# Fitting a minibinder to a bacterial oxidoreductase

The surface covered by this binder is a largely greasy patch of helix and strand, bordered by arginines and a proline-rich loop. It belongs to a bacterial NAD(P)-dependent oxidoreductase of the SDR family.

Target sequence: MPAFSARRVIVTGAGKGIGRATAVMLSRRGAQVIALSRSEADLASLAAETGCRTIAVDLADPEATRAAARAALPADLLVNNAGTTELDPFLELPEAHLDLLYSVNLRSPMILAQEYARALVAEGRKGAIVNVSSMSAFIGFRDHAAYCASKAGLDGMTRVMAVELGPLGIRVNPSTPPSPSRRWR

Starting minibinder: DKEFLFNLIFIILALAVAVNDPDLVREIIEYVRDDDDDDGEDLEYVEAYIDENDDLDEFRRRRR

Computed backbone of the complex, before any changes:
């Protein structure tokens, strides 16, 4: 029996990379995936492969993000995987790149989680949120100042979300992989 | 690539723990055990993740 049968799972950043692989694997295990990504072409390809629902959205836009979050409901699980990066030496880091990474990597998970959790509470349902993080939240890498800041912020927010949402029946977990990179410090 | 695969596995593990699916958690443990080429270090991380999250759940339920 598929392990995620009848589970509705929102996956952001699902058009390519780890988010896409997550969506495919969840679909193969019986989940009803709701895939959010910017690229309509990537989403169309994913839907053709898996039959998932798709919502095209630019997560840098908070109004669009909130509308997409509402359109993706109801859902049983939320995977905040979307992320972007801009690499700049610190002395040349433009404020616009900091704003972009903040908006996509930190604010958009907040908005998705707010709409998802509010709906669960209103409906008296339990759920879970996975915020996909990075070793960059803990280790400084050359040219990654904005990215590291955004992922460190996400980890901080994740800890508060776990404290506040856990008593409401909504489990919140980071997905910081235990890969060999944890040992490279 | 192995790093990509482990990132994916940990997302699925986080979901399996979150929905309290012990059969899937067991499948992930077995997969990591069979594929572990690093003297059991990857398995140790997976087990630590499960213990931390399971202990938190257990603590909340029991109020120990």
């Amino acid at each position: 029996m598929p392990a995620f049968s009848a589970r509705r799972v929102i996956v952001t950043g699902a058009g390519k990379g780890i988010g896409r692989a997550t969506a495919v694997m969840l679909s193969r295990r019986g989940a009803q995936v709701i895939a959010l990504s910017r690229s309509e072409a990537d989403l169309a390809s994913l839907a053709a492969e898996t039959g998932c629902r798709t919502i095209a959205v630019d997560l840098a836009d908070p109004e669009a993000t909130r509308a997409a979050a509402r359109a993706a409901l109801p859902a049983d699980l939320l995977v905040n995987n979307a992320g972007t990066t801009e690499l700049d030496p610190f002395l040349e880091l433009p404020e616009a790149h900091l704003d972009l990474l903040y908006s996509v990597n930190l604010r958009s998970p907040m908005i998705l989680a707010q709409e998802y959790a509010r709906a669960l509470v209103a409906e008296g349902r339990k759920g879970a949120i996975v915020n996909v993080s990075s070793m960059s939240a803990f280790i400084g890498f050359r040219d990654h100042a904005a990215y590291c800041a955004s992922k460190a912020g996400l980890d901080g927010m994740t800890r508060v979300m776990a404290v506040e949402l856990g008593p409401l029946g909504i489990r919140v977990n980071p997905s910081t992989p235990p890969s060999p990179s944890r040992r490279w410090r | 690539d192995k790093e990509f695969l482990f990132n994916l596995i940990f997302i699925i593990l986080a979901l399996a723990v979150a929905v309290n699916d012990p059969d899937l958690v067991r499948e992930i443990i077995e997969y990591v055990r069979d594929d572990d080429d690093d003297d059991g270090e990857d398995l140790e991380y997976v087990e630590a993740y499960i213990d931390e999250n399971d202990d938190l759940d257990e603590f909340r339920r029991r109020r120990r």

Every structure and outcome here comes from computation, with no affinity actually measured. Each design is compared with the template, meaning the best design so far.

## 1. Positions 45 and 49

Phenylalanine goes in place of binder Tyr45, which rests against target Arg183, and threonine in place of Tyr49, which hydrogen-bonds to the backbone of target Pro174. Is this design expected to bind worse than the template?

Prediction: Yes, it is worse, and its position on the target is uncertain. Threonine may be too short to make the tyrosine's hydrogen bond, though either replacement could be responsible.

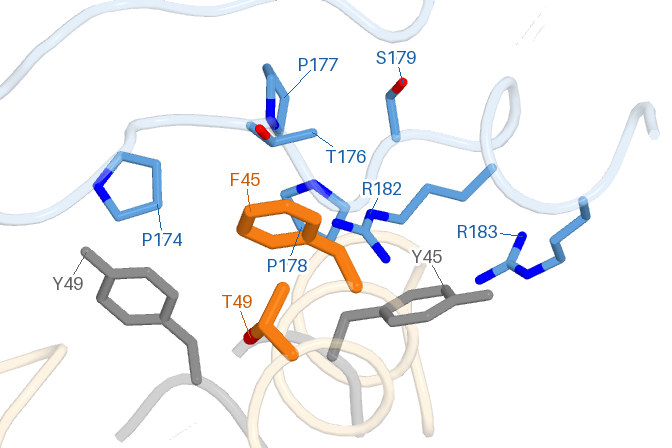
Threonine for Tyr49 and phenylalanine for Tyr45, laid onto the earlier pose near target Pro174 and Arg183, with old side chains gray, new ones orange and target residues blue. These views use one predicted model apiece and draw its polar contacts as dashes; the description keeps to bonds found in a majority of the models.

## 2. Position 45

Would glutamine in place of Tyr45, the neighbor of target Arg183, make the binder better?

Prediction: Probably not; it looks unchanged. The glutamine settles against target Pro178, suggesting that an aromatic ring is optional here.

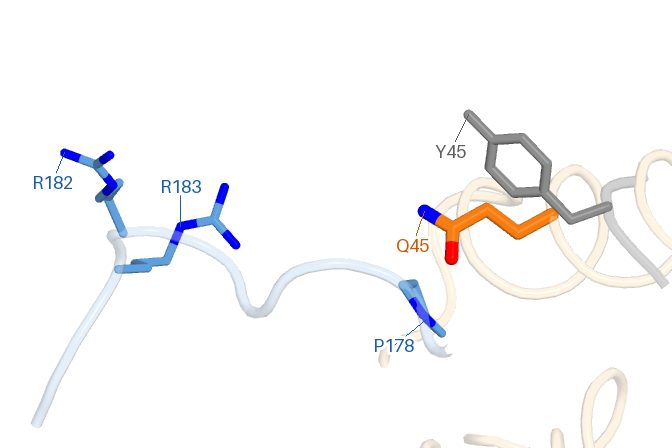
Glutamine for Tyr45, with target Pro178 and Arg183.

## 3. Positions 14, 19, 49 and 57

This design has glutamate in place of Ala14 and Asp57, and glutamine in place of Val19 and Tyr49. On the target, Ala14 touches Val130, Val19 touches Arg7 and Leu77, and Tyr49 bonds to Pro174, while Asp57 has no regular partner. Is predicted binding preserved?

Prediction: No, it's reduced, and no reliable placement emerges. Pressing a charge against target Val130 could be costly, as could losing the tyrosine again, but the effects cannot be separated.

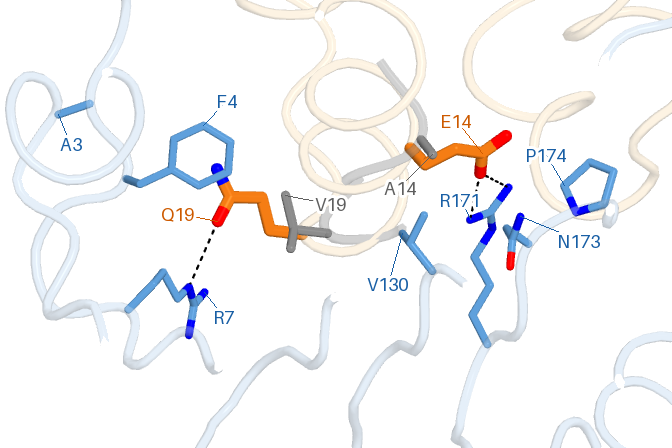
Glutamine for Val19 and glutamate for Ala14, with target Arg7 and Val130.

## 4. Position 12

Binder Ile12 lies against target Met25 and Leu26. With phenylalanine in its place, is modelled binding worse?

Prediction: No, it is better. The ring keeps both partners and also reaches the target's Phe4 and Thr22, probably filling this hydrophobic hollow more completely. That apparently outweighs binder Leu15 losing target Leu26 and binder Leu24 losing target Ala3. This becomes the template.

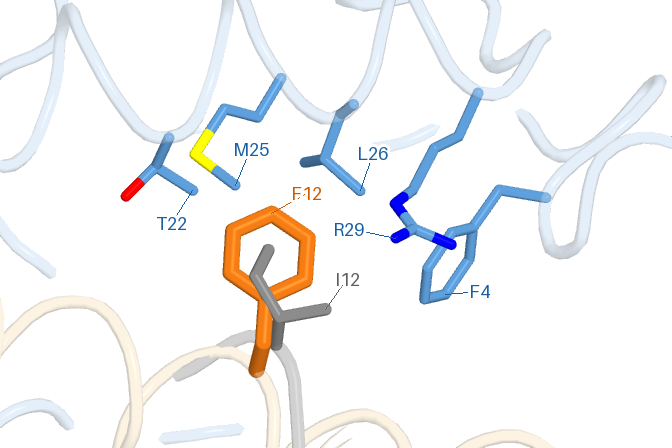
Phenylalanine for Ile12, with target Phe4, Thr22, Met25 and Leu26.

## 5. Position 19

Binder Val19 now touches target Leu77. Would threonine in its place improve the binder?

Prediction: Probably, yes. Threonine still meets Leu77, and the backbone of binder Phe10 gains a hydrogen bond to target Ser175. A valine-like shape with a hydroxyl may suit the edge of the patch, though the contacts offer no direct explanation. Thr19 carries forward.

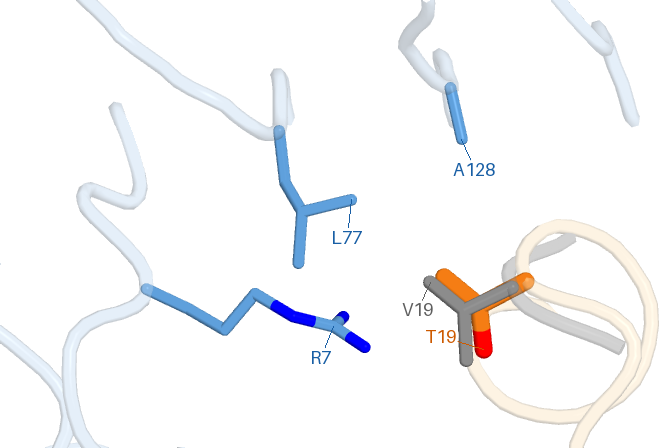
Threonine for Val19, with target Arg7, Leu77 and Ala128.

## 6. Position 48

Binder Ala48 has no consistent contact with the target. Is predicted binding preserved with aspartate in its place?

Prediction: Yes, essentially preserved. The aspartate finds no partner either, although the backbone of binder Val17 picks up a hydrogen bond to target Arg171. The template stands.

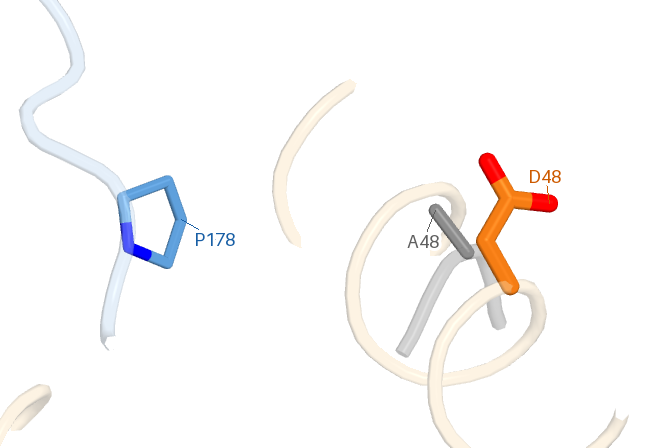
Aspartate for Ala48, with target Pro178.

## 7. Positions 18 and 45

Arginine goes in place of Ala18, which sits against target Asn173, and phenylalanine in place of Tyr45, now beside target Pro178. Is the design predicted to bind worse?

Prediction: Yes, far worse, with no trustworthy model of the complex. A long, charged arginine may not fit where alanine does. Phenylalanine at 45 also features in design 1, however, so it remains a suspect.

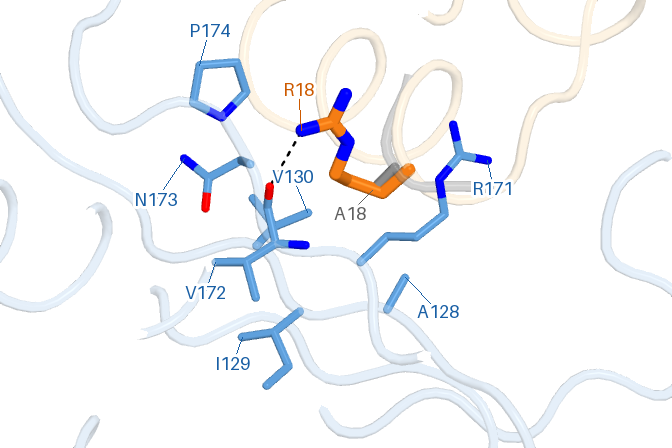
Arginine for Ala18, with target Val130, Arg171 and Asn173.

## 8. Positions 7, 42, 45 and 53

Here glutamine goes in place of Asn7, valine in place of Asp42, glutamate in place of Tyr45 and tyrosine in place of Asn53. On the target, Asn7 touches Ile18, Asp42 grazes Arg182, Tyr45 meets Pro178 and Asn53 hydrogen-bonds to Asn173. Would these replacements make the binder better?

Prediction: Probably, yes. Gln7 spans target Ile18 and Pro177, and Tyr53 lies against target Asn173 and Pro174. Glu45 only brushes target Arg182, and Val42 makes no lasting contact. Broader coverage of the prolines may help, though no single replacement can be credited. All four enter the template.

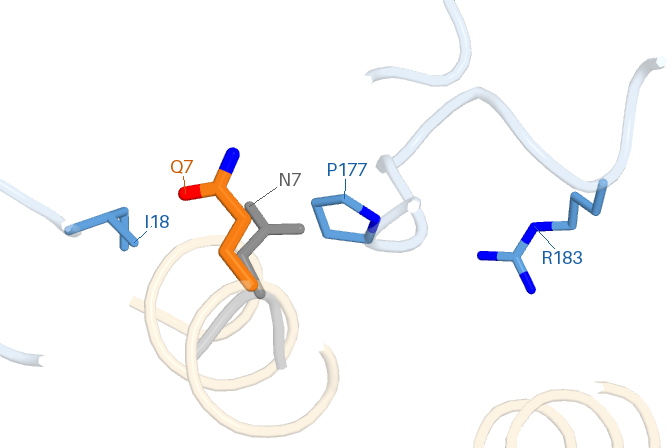
Glutamine for Asn7, with target Ile18 and Pro177.

## 9. Positions 12 and 49

Leucine goes in place of Phe12, which touches target Phe4, Thr22, Met25 and Leu26, and valine in place of Tyr49, bonded to the target's Pro174 backbone. Does predicted binding hold up?

Prediction: No, it's greatly reduced. Leu12 reaches only Met25, Val49 loses touch with the target, and binder Tyr53 loses both its partners. Binder Ile11 and Leu15 gain contacts with target Ile18 and Leu26, respectively, but these seem a poor exchange for grip at two separate sites.

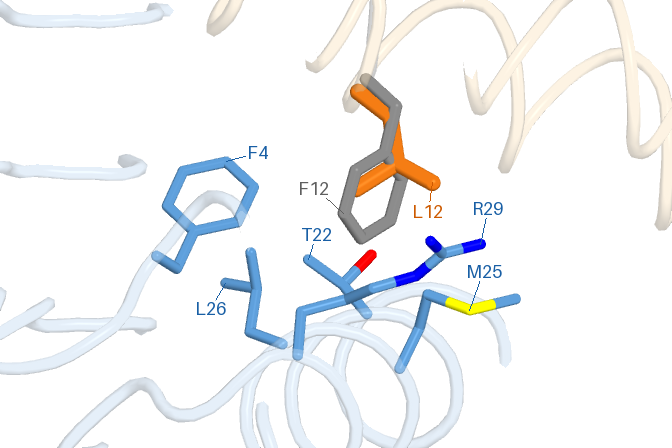
Leucine for Phe12, with target Phe4, Thr22, Met25 and Leu26.

## 10. Position 50

Binder Ile50 makes no sustained target contact. Is modelled binding worse with leucine in its place?

Prediction: No, it is equivalent. Leucine also stays clear of the target, which probably explains the small effect, although binder Tyr53 loses contact with target Asn173. The template keeps isoleucine.

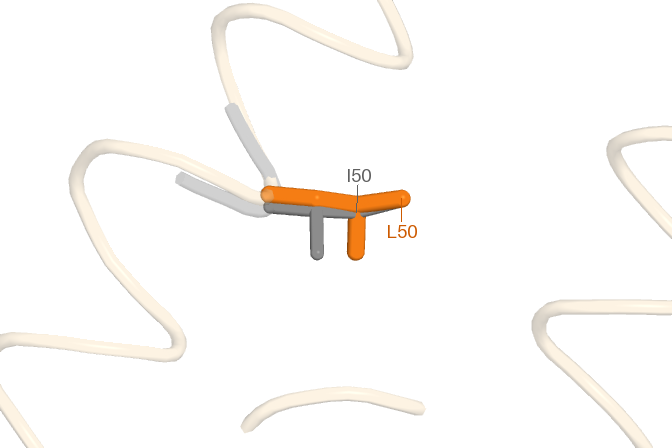
Leucine for Ile50, with no target residue close enough to draw.

## 11. Positions 6 and 45

Binder Phe6 skims target Pro177 and Pro178, and Glu45 brushes target Arg182. Would lysine in place of Phe6 and glutamine in place of Glu45 make a better binder?

Prediction: Probably, yes. Lys6 just grazes Pro177, while Gln45 settles against it and binder Ala48 meets Pro178. Binder Gln7 lets go of Pro177, and Phe10 gives up target Pro178 and its bond to Ser175. Neutral glutamine may suit the prolines better than glutamate, or removing a mostly unused greasy ring may help. Both replacements join the template.

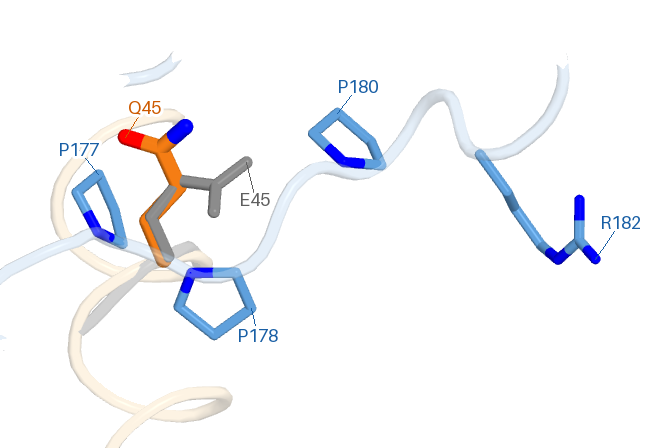
Glutamine for Glu45, with target Pro177, Pro178 and Arg182.

## 12. Position 48

Binder Ala48 now touches target Pro178. Is predicted binding preserved with aspartate in its place in this setting?

Prediction: Yes, essentially preserved. Aspartate keeps the proline contact but forms no salt bridge, so its charge seems to add little. Alanine stays.

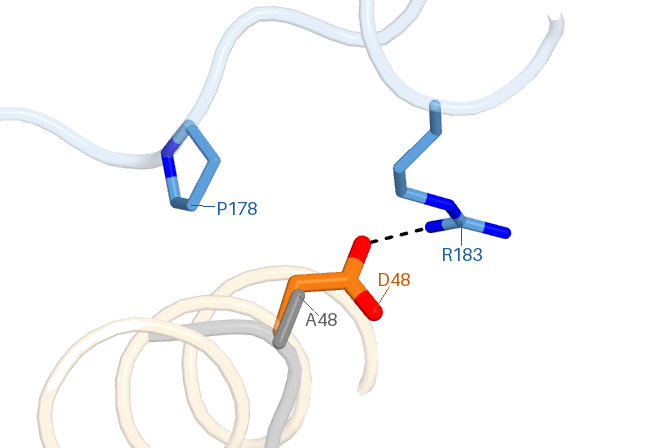
Aspartate for Ala48, with target Pro178 and Arg183.

## 13. Position 17

Binder Val17 hydrogen-bonds through its backbone to target Arg171. Is the design with glutamine in its place expected to bind worse?

Prediction: Yes, it is worse. The backbone bond survives, so the contacts do not explain the drop. Valine's compact, nonpolar side chain may help the binder hold its shape.

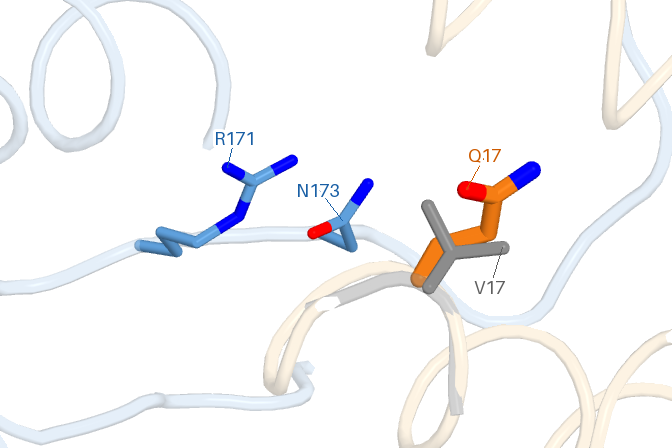
Glutamine for Val17, with target Arg171 and Asn173.

## 14. Positions 12 and 27

Alanine goes in place of Phe12, which occupies the hollow by target Met25, and glutamine in place of Glu27, which forms a salt bridge with target Arg29. Would this improve the binder?

Prediction: Probably not; it looks worse. Ala12 scarcely reaches Met25, and Gln27 keeps a hydrogen bond to Arg29 without the charge pairing. Either loss could matter. This drop is milder than in design 9 despite the smaller residue at 12, hinting that losing Tyr49 contributes there.

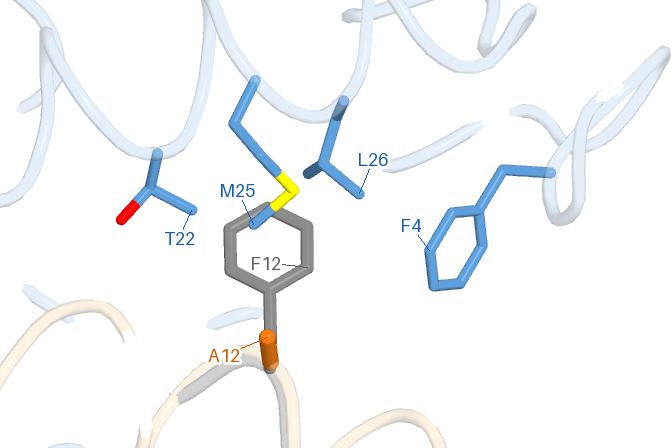
Alanine for Phe12, with target Phe4, Thr22, Met25 and Leu26.

## 15. Positions 56 and 60

Neither Leu56 nor Arg60 of the binder regularly touches the target. Is predicted binding preserved with phenylalanine in place of Leu56 and lysine in place of Arg60?

Prediction: Yes, essentially preserved. Both remain off the interface, and a new hydrogen bond from binder Tyr53's backbone to target Arg171 brings no evident benefit. Neither replacement is kept.

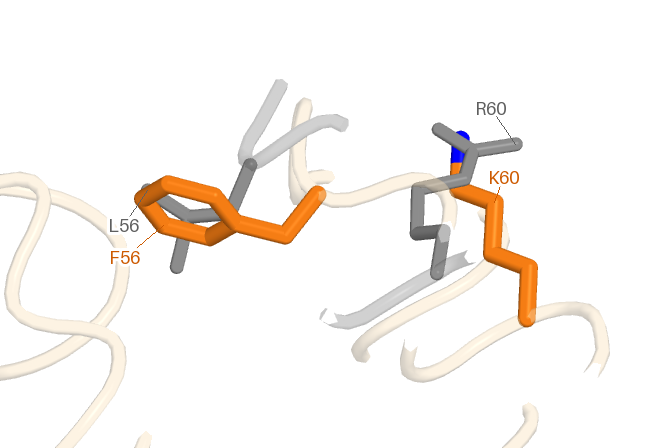
Lysine for Arg60 and phenylalanine for Leu56, with no target residue close enough to draw.

## 16. Positions 35 and 48

Asparagine goes in place of Asp35, a loop residue without a stable target partner, and aspartate in place of Ala48, beside target Pro178. Is modelled binding worse?

Prediction: No, it is equivalent. Asn35 stays unengaged and Asp48 again meets Pro178, so the interface appears little changed. The template is retained.

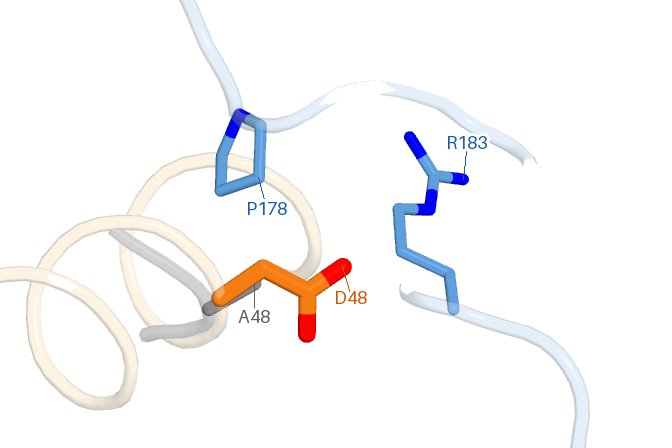
Aspartate for Ala48, with target Pro178 and Arg183.

## What this target wants

The best overall is design 11, predicted to be far better than the start and to form a confidently modelled interface. Its new residues are Lys6, Gln7, Phe12, Thr19, Val42, Gln45 and Tyr53.

Final sequence: DKEFLKQLIFIFLALAVATNDPDLVREIIEYVRDDDDDDGEVLEQVEAYIDEYDDLDEFRRRRR

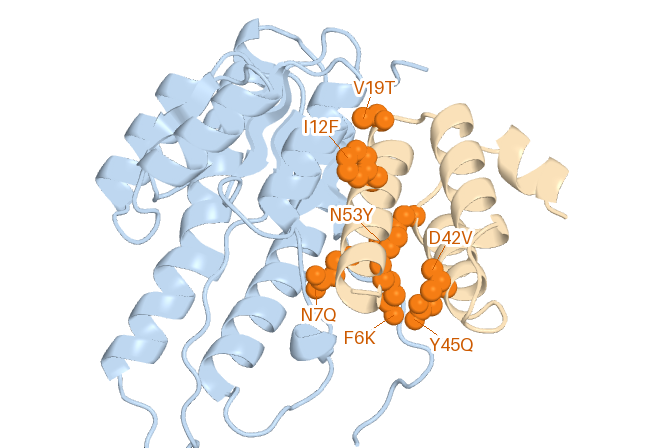
The final complex, with the target pale blue, the binder pale orange and side chains that differ from the start as orange spheres.

The predictions favor a hydrophobic face on the binder's first helix. Binder Phe4 and Leu8 cover target Ala21 and its neighbors, while Ile11, Ala14 and Leu15 cover target Val132, Val130 and Val79. None of these is tested alone. The clearest evidence is at binder position 12, where phenylalanine outdoes isoleucine and spans target Phe4, Thr22, Met25 and Leu26. Threonine is favored over valine at 19, and valine over glutamine at 17.

Along the target's prolines, the best models have binder Tyr49 bonded to the Pro174 backbone, Tyr53 against that same proline, and Phe10 and Gln45 against Pro177. Binder Glu27 supplies a negative partner for target Arg29. Position 48 accepts alanine or aspartate, and the replacements at 35, 50, 56 and 60 matter little.

The predictions argue against shrinking binder Phe12, giving up Tyr49, or putting larger, charged residues in place of Ala14 and Ala18, although each of these warnings rests on designs with several replacements.